# A Minibinder for a Phage WhiB-like Protein

The target is a protein containing a WhiB-like iron-sulfur binding domain, from an uncultured Caudovirales phage. Its site is a largely helical surface that mixes aliphatic, polar and acidic side chains.

Target sequence: MTLRQIERKYIELQEAIRNNDGVQCAELPSVFFPNDEPDPESRQVMVDVAKQICNDCPVKLRCFDYALSAGMHGIWGGTTYEERQKLKASS

Starting binder, 66 residues: SREEREILREFREIRREVRRRFRSGEISSRSFQIFLLELRLGMEELAEGNLKKARAYIRVMRKNLQ

This is the structural model for those sequences.
Amino acid sequence: MTLRQIERKYIELQEAIRNNDGVQCAELPSVFFPNDEPDPESRQVMVDVAKQICNDCPVKLRCFDYALSAGMHGIWGGTTYEERQKLKASS
Amino acid sequence: SREEREILREFREIRREVRRRFRSGEISSRSFQIFLLELRLGMEELAEGNLKKARAYIRVMRKNLQ
């Protein structure tokens, strides 16, 4: 996938966010980056909370698609970095 | 148990602080709803006897309140 194609997905995601009056995750972004947390129990809490927030997010699928293509760290579209790496490996 | 009562007291302290910050405008309605979700999920862990995970919810919330 080219950088141009990835940039297109980013633009489309940002437009979808704008059309939905923003996203919940912008308010407390730290829970979406569990690998920055050294405590394993706190990392799992962050994953659980972030997935609940993403489950109701109107841009979930576009968010996931962008992060998969762009190799983003953190939780995007209800998926962890590790989950997206596994998806890439199986394809 | 004594530990369960202590954890419940900490959840109540956090809930009180989150409500105060929302009433004063220090946190947005969206942030308030996230804290309420964290409180609900954390109290569910406490009710199930998962004390390590309940404490982890407290740590995550307190870090986000700093």

Initially, binder helix 2 lies against target Q24, E27, L28, V49 and I53. Helix 3 covers target V45 and M46 and sets basic residues opposite target E37, D39, E41 and D48.

All structures and outcomes here are computed predictions, untested by experiment. Each round makes substitutions in the template, the best binder so far, which changes only where stated.

## Round 1: N64Q

From what the model says, N64Q likely enhances binding greatly. In helix 3, asparagine hydrogen-bonds to target S30, whereas glutamine rests against target L28, presumably because its extra methylene lends reach. N64Q enters the template.

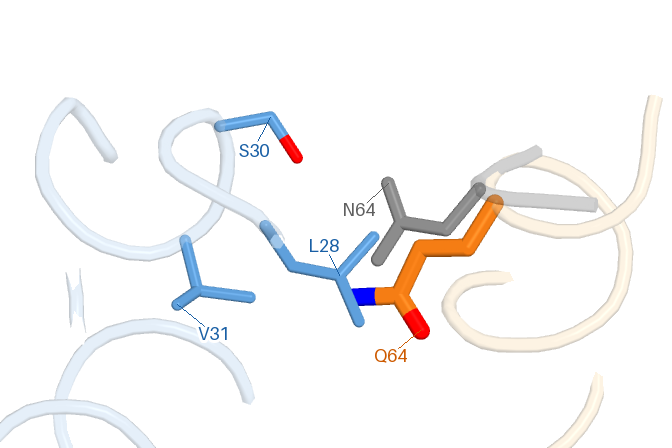
N64Q, with the old side chain gray, the new one orange, and target L28, S30 and V31 blue. Each close-up shows one of several predicted models, with close polar atoms joined by dashes; a bond that most other predictions lack is treated as absent in the text.

## Round 2: K52R

K52R likely makes the binder neither tighter nor looser than the template. This helix 3 lysine now only grazes target E41, and arginine does the same.

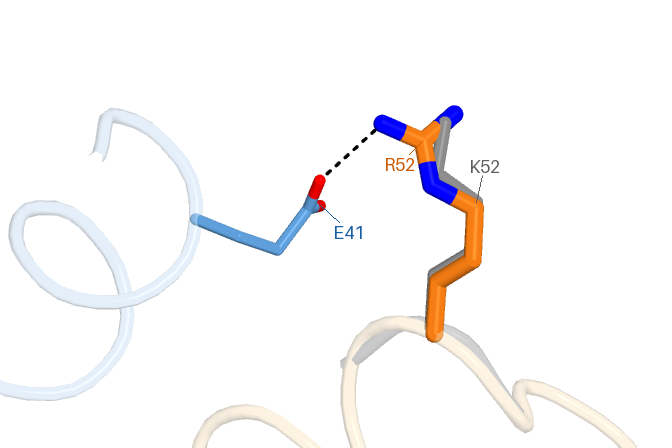
K52R with target E41.

## Round 3: S31A+E38V

If the binder takes on S31A+E38V, its engagement with the target will likely be enhanced. In helix 2, alanine trades serine's hydrogen bond to target E27 for simple contact, while valine, like glutamate, touches target V49.

Binder L41 gains contact with target Q52, and binder Q64 a hydrogen bond to target S30. Hydrogen bonds from binder S28 to target E27 and from the binder R30 backbone to target Q24 lapse, and binder L37 leaves target I53. Removing a charge beside a nonpolar residue plausibly helps, but neither substitution is tested alone. Both are carried forward.

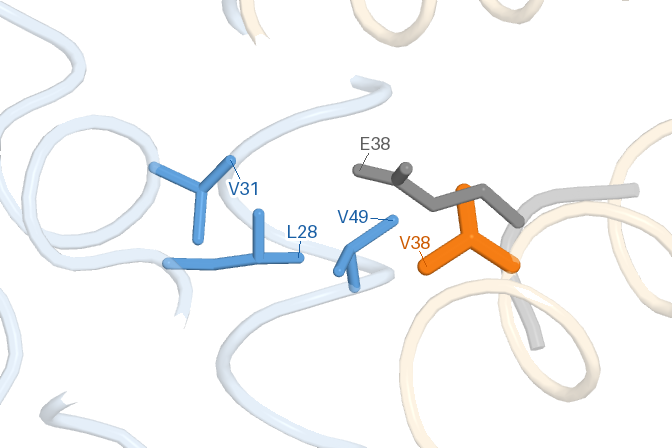
E38V with target L28, V31 and V49.

## Round 4: L41Q+Y57M

Under L41Q+Y57M, predicted affinity goes down sharply. Glutamine in helix 2 turns leucine's contact with target Q52 into a hydrogen bond. Methionine in helix 3 keeps tyrosine's contact with target V45 but misses V49.

Binder Q64 gains a hydrogen bond to the target E27 backbone, while binder R30 and K53 part from target E27 and V45, respectively. Reduced nonpolar coverage may outweigh the new bonds, though the blame cannot be divided.

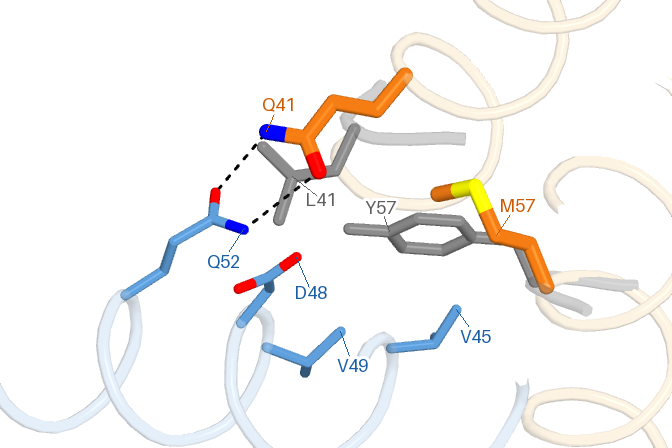
L41Q+Y57M with target V45, D48, V49 and Q52.

## Round 5: S24A

According to the model, S24A likely has no effect on binding. Neither serine nor alanine at this helix 1 position makes lasting contact with the target.

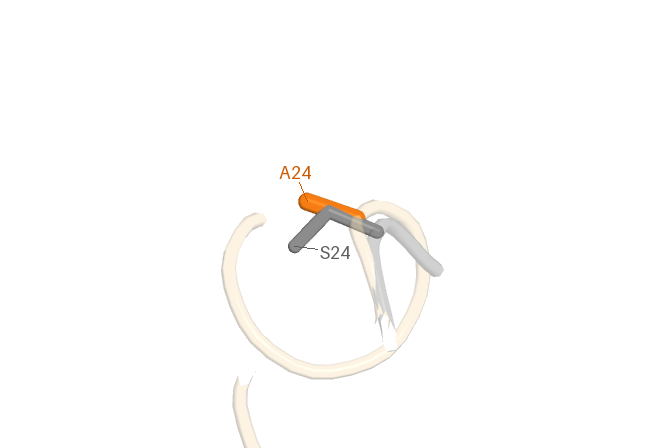
S24A, with no target residue near enough to draw.

## Round 6: A56L

A56L likely makes the binder much looser than the template. Alanine in helix 3 sits against target E41. Leucine also reaches target V45, and binder K52 forms a salt bridge with target E41, but binder V60 loses target S42. The added bulk may keep the helix from seating closely.

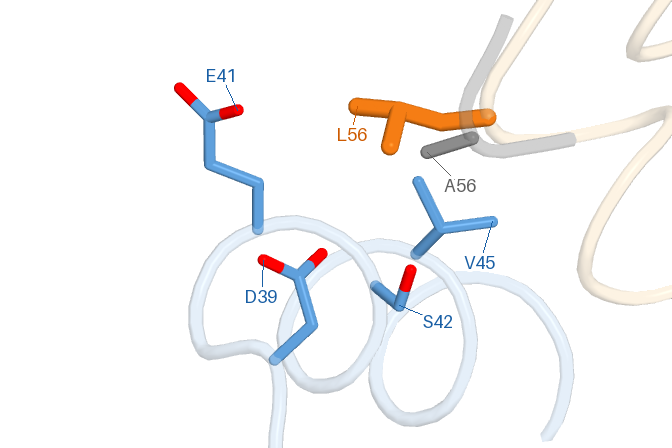
A56L with target D39, E41, S42 and V45.

## Round 7: R30H

If the binder adopts R30H, its engagement will likely be impaired. Arginine in helix 2 hydrogen-bonds to the target D21 backbone and lies along target Q24 and E27. Histidine retains only E27, which binder I34 now also touches. The shorter side chain apparently cannot span the gap to the target backbone.

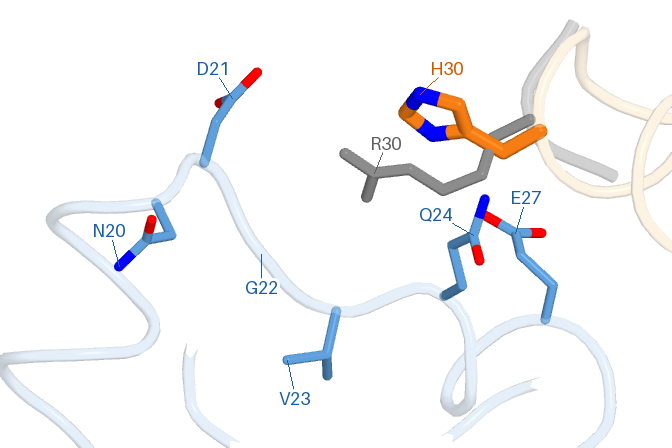
R30H with target residues including D21, Q24 and E27.

## Round 8: S28Y

Under S28Y, computed affinity holds steady. This loop serine only brushes target E27 in the template, and tyrosine finds no stable partner.

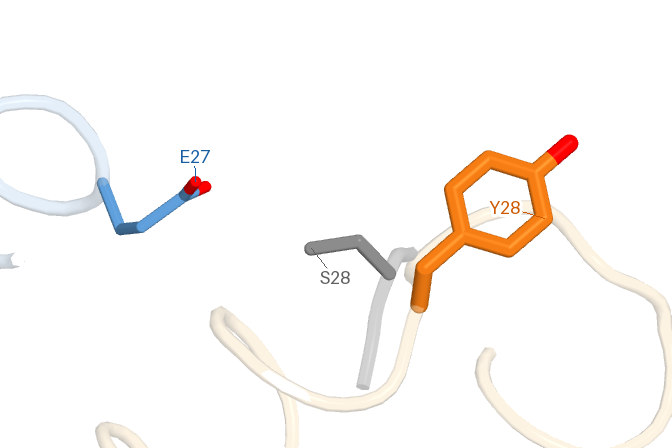
S28Y with target E27.

## Round 9: V38M

The model indicates that V38M likely enhances binding. Both side chains meet target V49 from helix 2, but the longer, flexible methionine may fit the nonpolar surface better. The hydrogen bonds from binder S28 to target E27 and from the binder R30 backbone to target Q24 return, and binder Q64 adds contact with target V31. V38M joins the template.

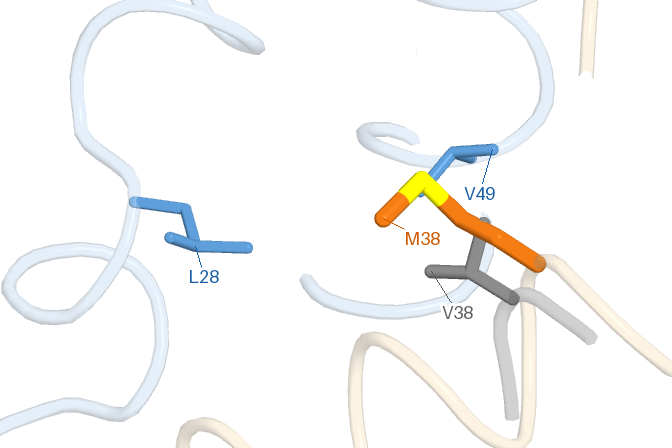
V38M with target L28 and V49.

## Round 10: Y57F+Q64Y

Y57F+Q64Y likely yields a looser binder than the template. Phenylalanine at 57 keeps target V45 but loses V49. Tyrosine at 64 preserves glutamine's contacts and also presses against target S30.

Binder L41 shifts from target Q52 to V49, and binder F35 and K53 lose target L28 and V45, respectively. As in round 4, replacing binder Y57 accompanies a decline, but a second substitution again clouds the cause.

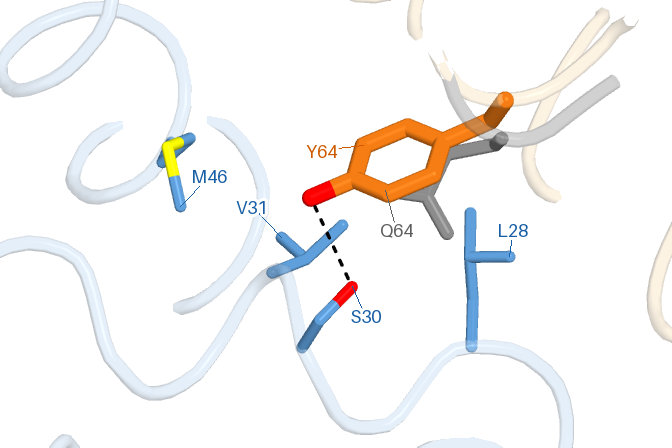
Q64Y with target L28, S30, V31 and M46.

## Round 11: A56K

With A56K, engagement will likely be severely impaired. Lysine keeps alanine's contact with target E41 and forms a salt bridge with target D39, while binder R59 switches from that aspartate to target E37. Binder L41 gains target V49. Since leucine also fares badly, size seems to matter more here than charge.

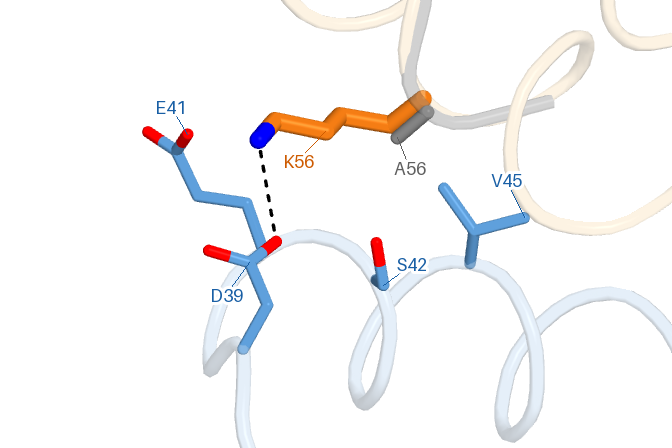
A56K with target D39, E41, S42 and V45.

## Round 12: L37Q

Under L37Q, modelled affinity goes down. Leucine in helix 2 leans on target Q52, whereas glutamine only skims target Q52 and I53. Binder L41 also loses target Q52, and the binder R30 backbone its bond to target Q24. A polar amide probably suits this spot less well than a hydrocarbon.

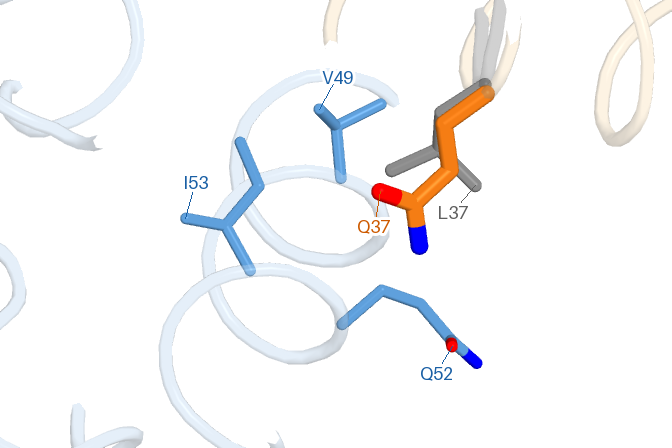
L37Q with target V49, Q52 and I53.

## Round 13: R15E

By the model's account, R15E likely leaves binding unchanged. The charge reverses, but on helix 1, where neither side chain consistently meets the target.

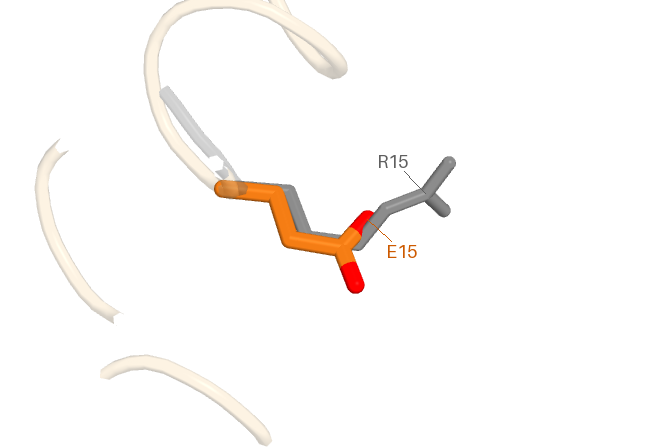
R15E, with no target residue close enough to show.

## Round 14: K53E+Q64E

K53E+Q64E likely leaves the binder about as tight as the template. At 53, in helix 3, the salt bridge to target D48 disappears and contact with target V45 fades. At 64, glutamate keeps glutamine's contacts with target L28, S30 and V31. The salt bridge appears dispensable, at least in this pairing.

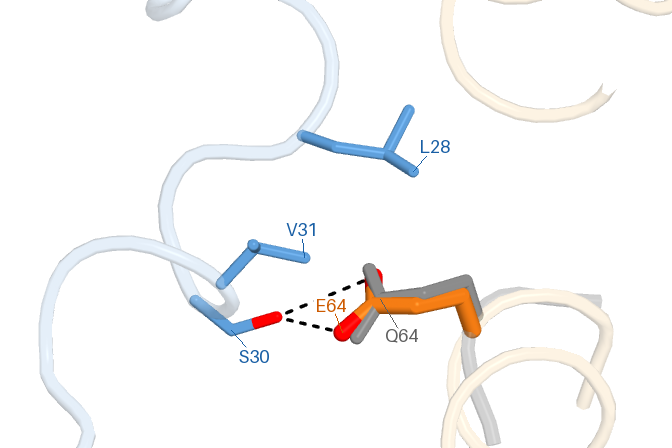
Q64E with target L28, S30 and V31.

## Round 15: A31G

If the binder takes on A31G, its engagement will likely be preserved. Alanine's contact with target E27 is by now marginal, as is glycine's, so the methyl group seems to add little.

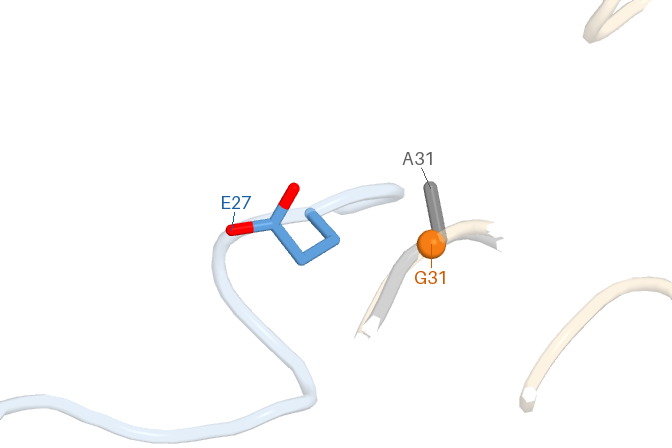
A31G with target E27.

## Round 16: Q64E

Under Q64E alone, predicted affinity holds steady. Similar in shape to glutamine, glutamate still touches target L28 and V31 and hydrogen-bonds to target S30. Binder R30 adds contact with target G22, without evident benefit.

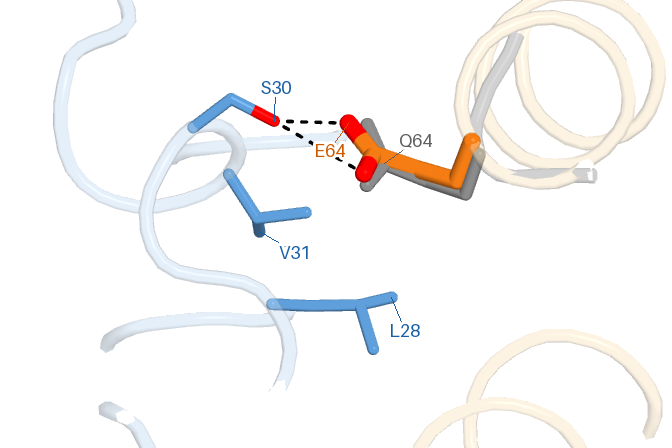
Q64E beside target L28, S30 and V31.

## Round 17: F35S

From what the model says, F35S likely diminishes binding greatly. Phenylalanine in helix 2 covers target L28, while serine makes no lasting contact. Binder M38 picks up that leucine, but binder L41 and Q64 lose target Q52 and V31, respectively, and the binder R30 backbone loses its bond to target Q24. The ring probably both buries nonpolar surface and steadies the surrounding interface.

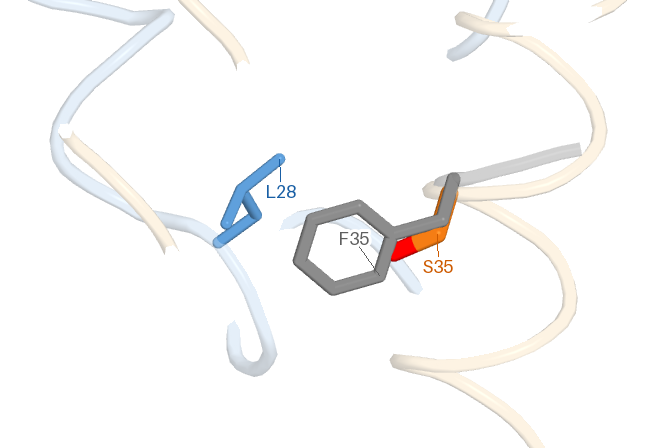
F35S with target L28.

## Round 18: Q64R

Q64R likely makes the binder neither tighter nor looser. Arginine retains glutamine's contacts with target L28, S30 and V31 and adds a hydrogen bond to the target S30 backbone. With glutamate also tolerated, reach and hydrogen bonding seem more important than charge.

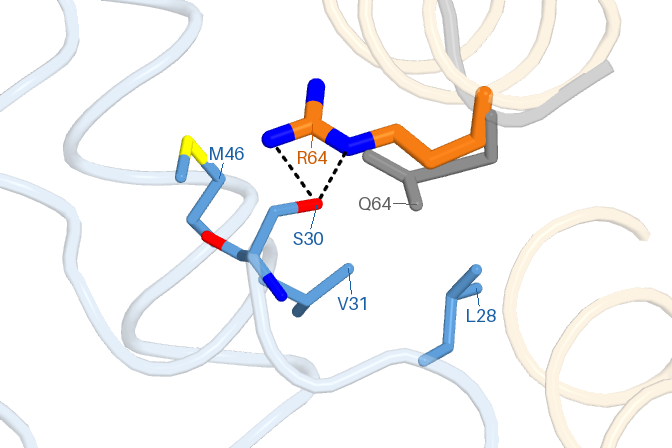
Q64R with target L28, S30, V31 and M46.

## What the target wants

The best design is the template from round 9, carrying S31A+E38M+N64Q relative to the start. It is predicted to bind far better than the starting binder, and its interface is modelled with confidence.

Final sequence: SREEREILREFREIRREVRRRFRSGEISSRAFQIFLLMLRLGMEELAEGNLKKARAYIRVMRKQLQ

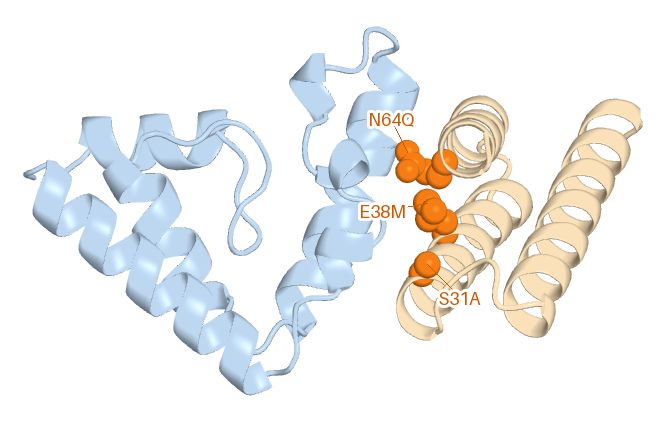
The final complex, with the target pale blue, the binder pale orange, and the side chains changed by S31A+E38M+N64Q as orange spheres.

The predictions favor nonpolar cover over target L28, V45, V49 and their neighbors. In the binder, that means phenylalanine at 35, leucine at 37, methionine at 38 and, less certainly, tyrosine at 57 and leucine at 41. Binder I34 and V60 share this surface but are never varied.

Around that core, they favor arginine at binder position 30 to reach the target D21 backbone, a small alanine at 56, and a polar side chain at 64 long enough to touch target L28 while bonding to S30. Binder positions 15, 24, 28, 31 and 52 tolerate the substitutions tried.

They disfavor bulk at 56, histidine at 30 and polar replacements at 35 or 37. Although the site is rich in acidic residues, close fit appears to count for more than added salt bridges.